# Fitting a minibinder to a primase C-terminal 2 domain protein

A tryptophan, with its broad, flat indole ring, sits on a helix of our target, in a site that mixes nonpolar side chains with several arginines. The target is a primase C-terminal 2 domain-containing protein from Rhodobacterales, possibly just one domain of it. Every structure and every verdict on binding here comes from computation, not experiment.

Target sequence: MTLGEVLTAARNSGNGIQDWLAPAEPEIWAALGEAAEAEGLDHATYARLAVADFSNRAPEEDWATMMSRIRDAQDPGQACLLSMITWRMANGDGKCGHSH

Starting binder, 92 residues: SEEDLEEAIFDYVIERITEKMEENGMSPEIQEKILEIVHSPDWQRIIYALVLLVFAAVPAEDEDDEEEFERLLDRVLERIVRLLEREVEEQQ

The predicted pose of the binder on its target:
């Protein structure tokens, strides 16, 4: 199985950040919107950054916490995404070091 | 079919996880236990979701994005392998 075949399969899956964000509770939507607005981003862009930042920088304890939460989740993709977003709001809250 | 897509993604990830376990010098006993955990239905769903999340984080389709997807996924799988290794060792 090659990387190109994986990317093709991922493109054909039809699942995306928007599909996982759509059923989020209104309180979570509002918090995400405020965090995204503080950085000049829309909801989806903030979520993409949260996935990338978590994947690159989250310590092992935060990975373990996330994994324990999603094992019981009805939708693991949604649970993962929301956990990564929540993590970024708490750990990266407005501190990109830029005031442009 | 969607099941065929999930299986293809899973097979790719298993190959990558196996490479990481070998690179880390894991004993065959620990590797076998990790593979058993990863083949469980719960972990298959988690792995599929993680691959799709990484792909969503790299939305463009050019060659630079393919390299970034591979690097990000590699980072994710490295963390998963470390967590599973720790969990298996703690159960012994």
């Amino acid at each position: 199985m090659t990387l190109g075949e994986v990317l093709t399969a991922a493109r054909n899956s039809g699942n995306g950040i928007q599909d996982w964000l759509a059923p989020a509770e209104p309180e979570i939507w509002a918090a995400l919107g405020e965090a995204a607005e503080a950085e000049g981003l829309d909801h989806a862009t903030y979520a993409r950054l949260a996935v990338a930042d978590f994947s690159n920088r989250a310590p092992e304890e935060d990975w373990a916490t996330m994994m324990s939460r999603i094992r019981d989740a009805q939708d693991p993709g949604q649970a993962c995404l929301l956990s990564m977003i929540t993590w970024r709001m708490a750990n990266g809250d407005g501190k990109c070091g830029h005031s442009h | 079919s969607e099941e065929d897509l999930e299986e293809a993604i899973f097979d790719y990830v298993i190959e990558r996880i196996t490479e990481k376990m070998e690179e880390n010098g894991m004993s065959p006993e620990i590797q076998e236990k990790i593979l058993e955990i990863v083949h469980s239905p719960d972990w298959q769903r988690i792995i599929y979701a993680l691959v799709l999340l990484v792909f969503a984080a790299v939305p463009a389709e050019d060659e630079d994005d393919e390299e970034e997807f591979e690097r990000l996924l590699d980072r994710v799988l490295e963390r998963i392998v470390r967590l599973l290794e720790r969990e298996v060792e703690e159960q012994q």

The binder meets the target through its helices 1, 3 and 4. Each round edits the best design so far, called the parent, and is judged against it. Residues belong to the binder unless marked as the target's.

## Round 1: V76L+I80Q

V76L+I80Q is predicted to destabilize the complex, so the parent stays. Both positions lie on helix 4, against target W63. L76 still touches that ring, but Q80 lets go of it and keeps only target M67. A polar amide is probably a poor substitute for isoleucine on this nonpolar patch, though the bulkier leucine may share the blame.

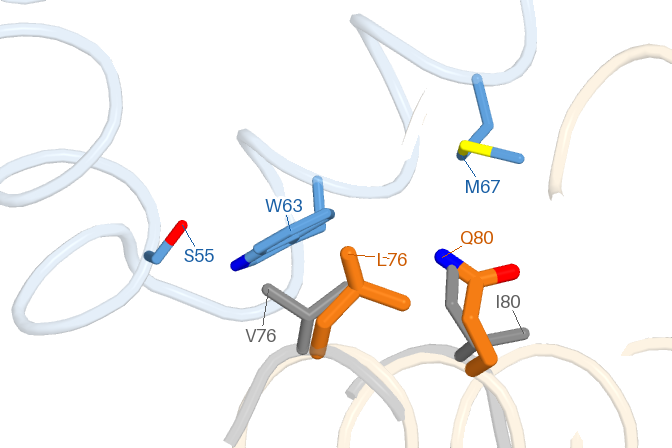
V76L+I80Q near target S55, W63 and M67, with old side chains in gray, new ones in orange and target residues in blue. In every panel, a dashed line is a polar contact in that particular model; the text follows the consensus of the predictions, so the two can differ.

## Round 2: Y12L+R79W

The pair Y12L+R79W is computed to be unfavorable and is dropped. On helix 1, Y12 spreads its ring across target M1, T2, L3 and V6, whereas the smaller leucine only grazes target L3. On helix 4, W79 keeps the arginine's contact with target W63 and adds target E60. Losing the tyrosine's coverage is the likelier cost, but the two edits are not separated.

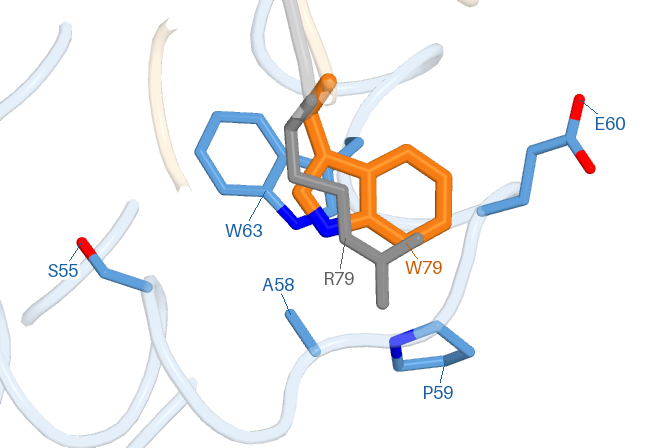
R79W beside target S55, E60 and W63.

## Round 3: P59D+L72S

With P59D+L72S, the prediction is a destabilized complex, and the parent stands. D59, in a loop, forms a salt bridge with target R11 where proline had no lasting contact. On helix 4, however, L72 lies against target A52 and S55, and the short, polar serine reaches neither. The new charge pair apparently does not repay the lost packing.

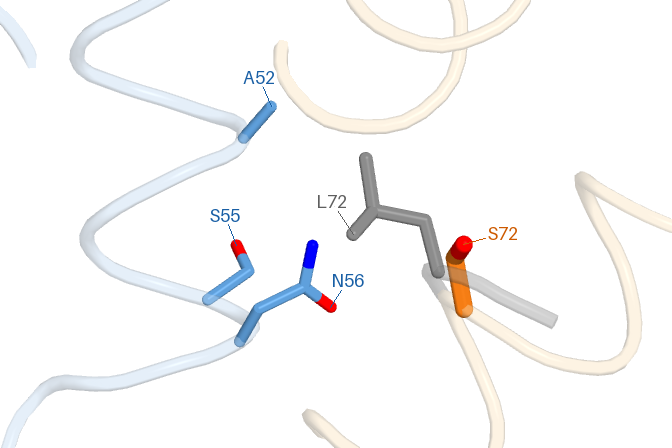
L72S near target A52, S55 and N56.

## Round 4: L5N+L52I

L5N+L52I is predicted to stabilize the complex and gives a new parent. N5 on helix 1 keeps target A9 but loses target N12. I52 on helix 3 retains the leucine's contacts with target A10, N15 and W20 while giving up target S13. Contacts only shrink, so they do not explain the gain.

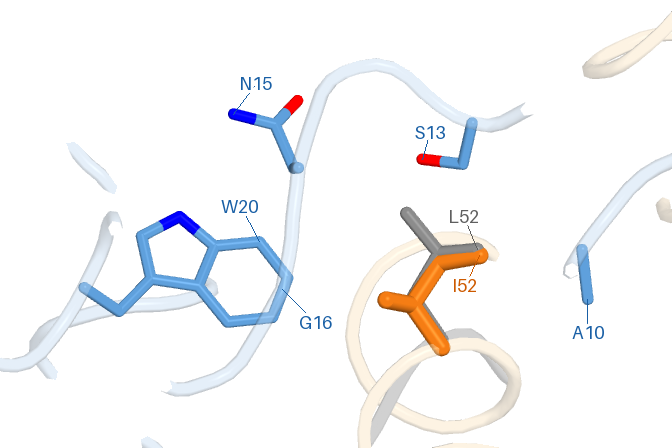
L52I among target A10, S13, N15 and W20.

## Round 5: Y48R+A57V+R75S

This trio, Y48R+A57V+R75S, is computed to be strongly unfavorable and is discarded. On helix 3, R48 forfeits the tyrosine's hydrogen bond to target S13. On helix 4, S75 only brushes target N56, against which the arginine rested.

V57, also on helix 3, extends the alanine's contact with target V51 to target A47 and R48, with a backbone hydrogen bond to the latter. More contact need not mean a better fit, since a branched side chain may crowd a spot that suits a methyl group. Any of the three edits could contribute.

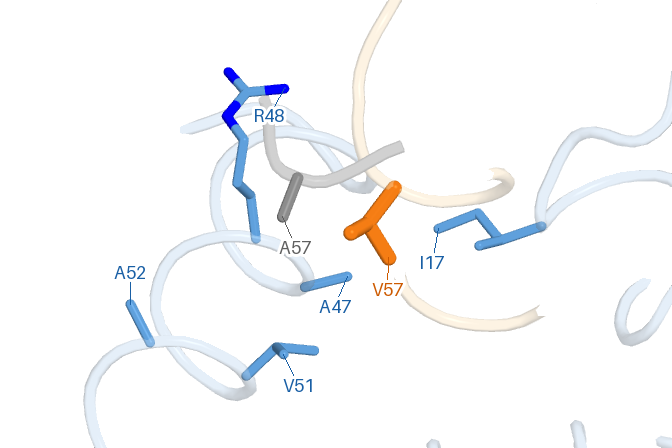
A57V against target A47, R48 and V51.

## Round 6: E2N+A49I

E2N+A49I is computed to be favorable, and both edits are carried forward. Position 2 on helix 1 stays at the fringe of the interface. On helix 3, A49 hardly reaches target W20, P76 and G77, while isoleucine settles against all of them and target C80 as well. Filling this largely nonpolar hollow is the plausible source of the gain, although A49I is not tested alone.

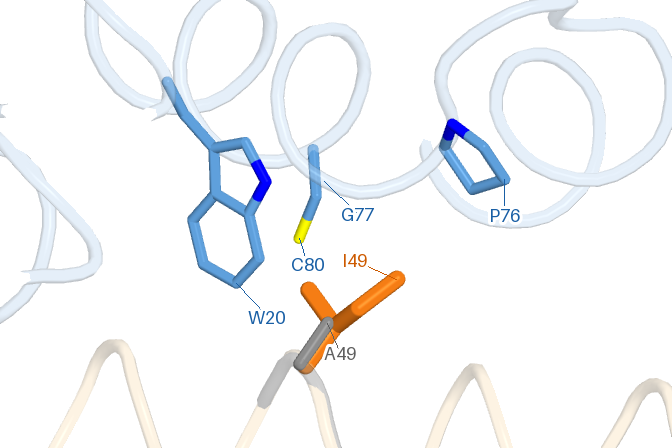
A49I among target W20, P76, G77 and C80.

## Round 7: A56M+L72A+R79M

The edits A56M+L72A+R79M are predicted to destabilize the complex and are not kept. M56 on helix 3 touches target I17, just as alanine does. M79 holds target W63 and adds target E60, while R82 loses its salt bridge to that glutamate. A72, like serine in round 3, falls short of target A52 and S55. Both losing designs shorten L72, which suggests that its reach matters.

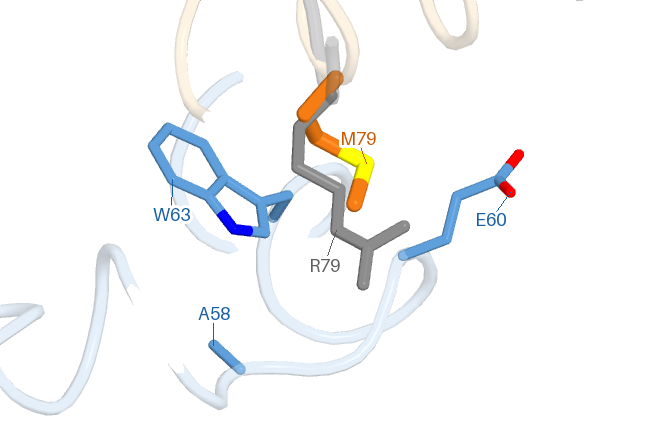
R79M near target A58, E60 and W63.

## Round 8: F10A+A56E+P59L

F10A+A56E+P59L is computed to be neutral, so the parent remains. Position 10 on helix 1 has no lasting target contact before or after, and L59 merely skims target R11. E56 adds target G16 and a hydrogen bond to the backbone of target I17. That bond may be worth little, or the other edits may offset it.

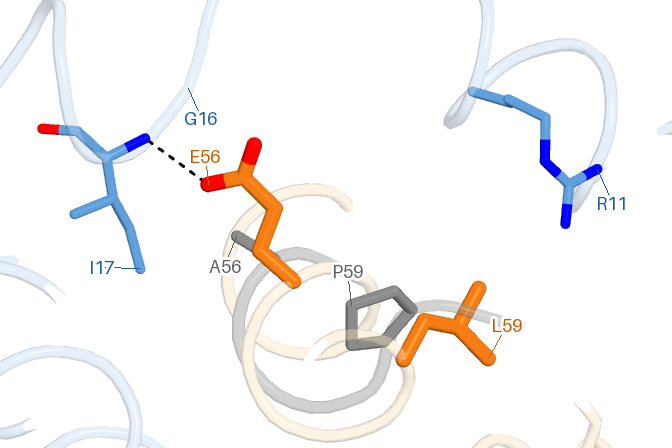
A56E and P59L near target R11, G16 and I17.

## Round 9: E15D+A57V+R82M

For E15D+A57V+R82M, the prediction is a large destabilization, and the edits are dropped. Position 15 on helix 1 only grazes target M1 with either acid. M82 on helix 4 cannot replace the arginine's salt bridge with target E60 and loses touch with the target. V57 again presses against target R48 and V51, while I49 slips off target W20. Valine at 57 now appears in two large losses, which points toward crowding, though the missing salt bridge may also count.

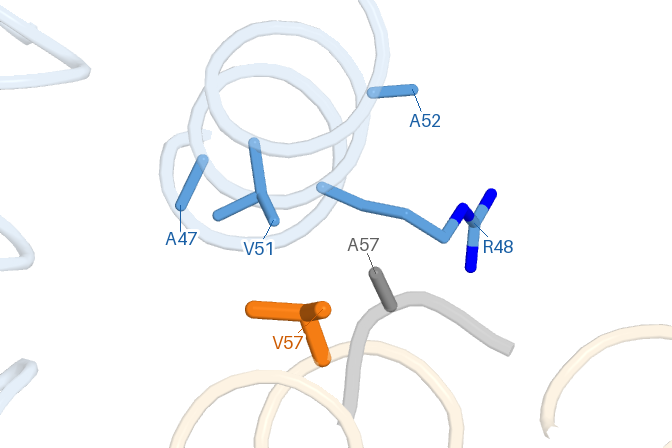
A57V beside target R48, V51 and A52.

## Round 10: R45Q+E66K+R79Q

R45Q+E66K+R79Q is predicted to leave stability about the same, and the parent is retained. Q45 on helix 3 rests more fully on target P76 than the arginine does. On helix 4, K66 keeps target L7 despite the reversed charge, and Q79 keeps target W63. These contacts probably rely on the side chains' hydrocarbon stems more than on their tips.

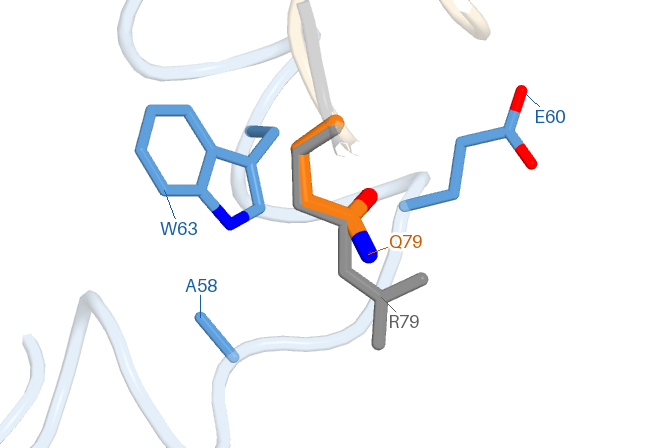
R79Q beside target E60 and W63.

## Round 11: A8I+A56E+D65E

The combination A8I+A56E+D65E is predicted to stabilize the complex and becomes the parent. On helix 1, A8 touches only target M1, but isoleucine also reaches target E5, V6 and A9. On helix 4, E65 is one methylene longer than aspartate and forms a salt bridge with target R11, where there was no lasting contact.

E56 again touches target G16 and hydrogen-bonds to the backbone of target I17, and its own backbone bonds to target R48. Since A56E also appears in neutral round 8, the other two edits are likelier sources of the gain, but none is isolated.

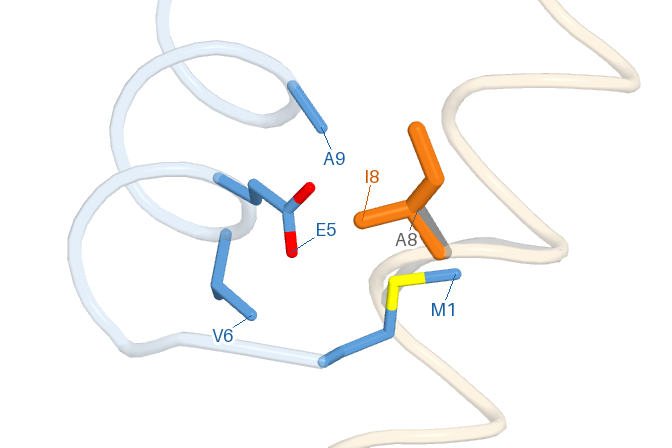
A8I against target M1, E5, V6 and A9.

## Round 12: W43M+R79K

W43M+R79K is computed to be neither favorable nor unfavorable and is not adopted. On helix 3, W43 now only brushes target M67 and R71, and the flexible methionine makes firmer contact with target M67. K79 lies on target W63 as arginine does. Neither exchange seems to matter much.

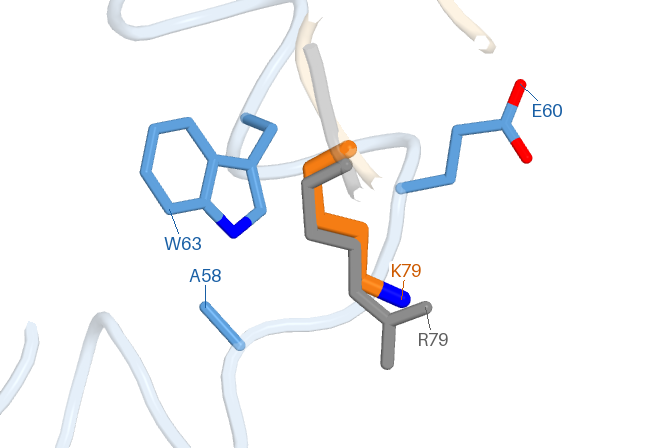
R79K next to target E60 and W63.

## Round 13: R45Q+R79K

No real change in stability is predicted for R45Q+R79K, so the parent stays. Target P76 remains in contact with position 45, and target W63 with position 79. As in round 10, neither spot appears to need arginine's guanidinium group.

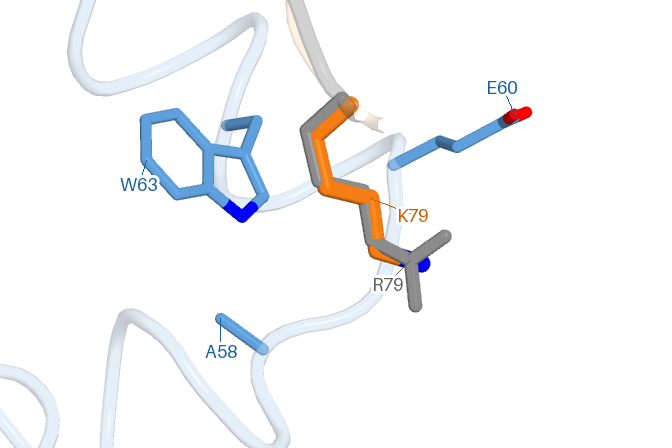
R79K near target A58, E60 and W63.

## Round 14: K20L+R79K

K20L+R79K is computed to be neutral, leaving the parent in place. Position 20 on helix 1 makes no lasting target contact as lysine or leucine, so the added hydrophobicity has no partner there. K79 again holds target W63, and a hydrogen bond to target N56 passes from binder R71 to R75.

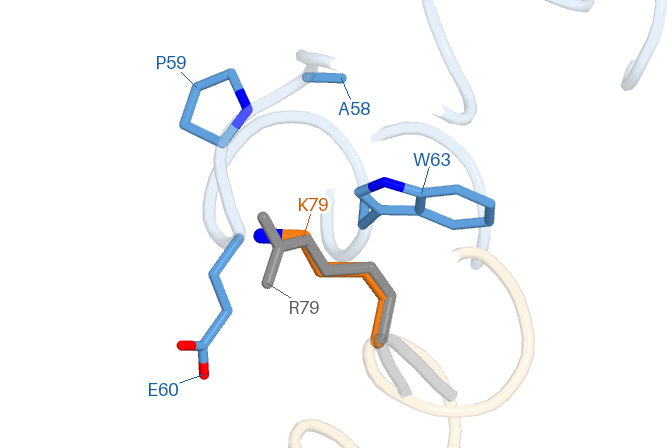
R79K alongside target P59, E60 and W63.

## Round 15: W43M+L83V

With W43M+L83V, predicted stability is essentially unchanged, and the edits are set aside. M43 lies against target M67 and R71. V83 on helix 4 keeps the leucine's contacts with target W63 and A64 and adds target M67. Meanwhile I46 loses target M67 and I80 loses target W63, so the packing looks redistributed rather than improved.

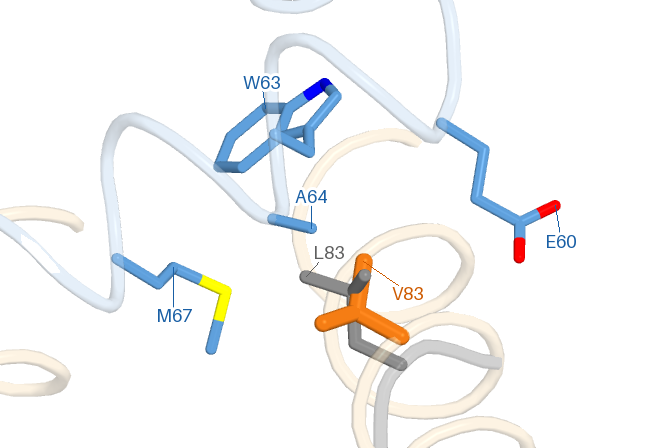
L83V among target W63, A64 and M67.

## Round 16: A57R+E70L

A57R+E70L is predicted to destabilize the complex severely and is rejected. L70 on helix 4 touches target L3, as glutamate does. R57 abandons the alanine's snug contact with target V51 and A52. It gains a salt bridge with target D42 but brings its positive charge close to target R48, and contacts shift elsewhere along helix 3. Repulsion may contribute, but bulk is the explanation that fits both valine and arginine here.

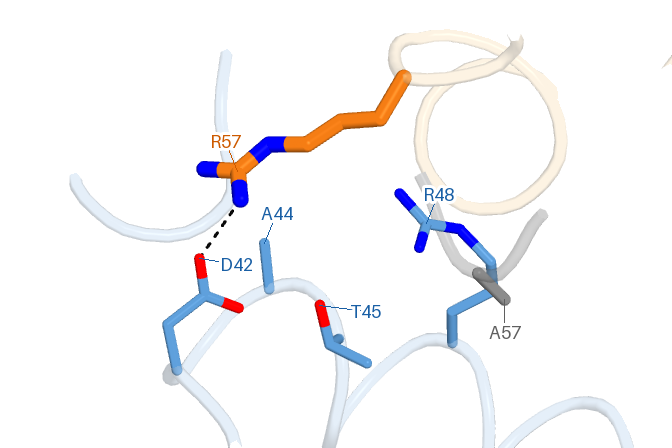
A57R near target D42, A44, T45 and R48, with the old binder laid onto the new pose.

## The best design

The best design is the parent from round 11, carrying E2N+L5N+A8I+A49I+L52I+A56E+D65E. It is computed to be far more favorable than the start, and its interface is predicted with confidence.

Final sequence: SNEDNEEIIFDYVIERITEKMEENGMSPEIQEKILEIVHSPDWQRIIYILVILVFEAVPAEDEDEEEEFERLLDRVLERIVRLLEREVEEQQ

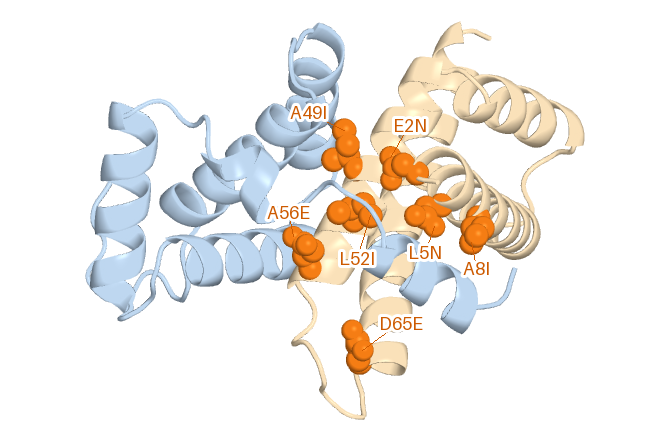
The whole final complex, with the target in pale blue, the binder in pale orange and side chains that differ from the start as orange spheres.

## What this target wants

The predictions favor a nonpolar center on helix 3. I49, I52 and L53 gather around target W20, and F55 covers target L7, A10 and R11. On helix 1, they favor isoleucine at 8 and a broad ring at 12 to cover the target's N-terminus. On helix 4, they favor keeping L72 against target A52 and S55, and hydrophobic side chains at 76, 80 and 83 around target W63.

Around this center, the favored design has complementary polar groups. E65 pairs with target R11, R82 and R86 with target E60, and E87 with target R71, while Y48 and E56 hydrogen-bond to target S13 and I17. Positions 43, 45, 66 and 79 tolerate some substitution with little predicted effect.

Because edits come in groups, the warnings are inferences. The predictions argue against shortening Y12 or L72, making I80 polar, or removing the polar contacts of Y48 and R82. Most of all they favor keeping alanine at 57, since every design with a larger residue there is computed to be strongly unfavorable.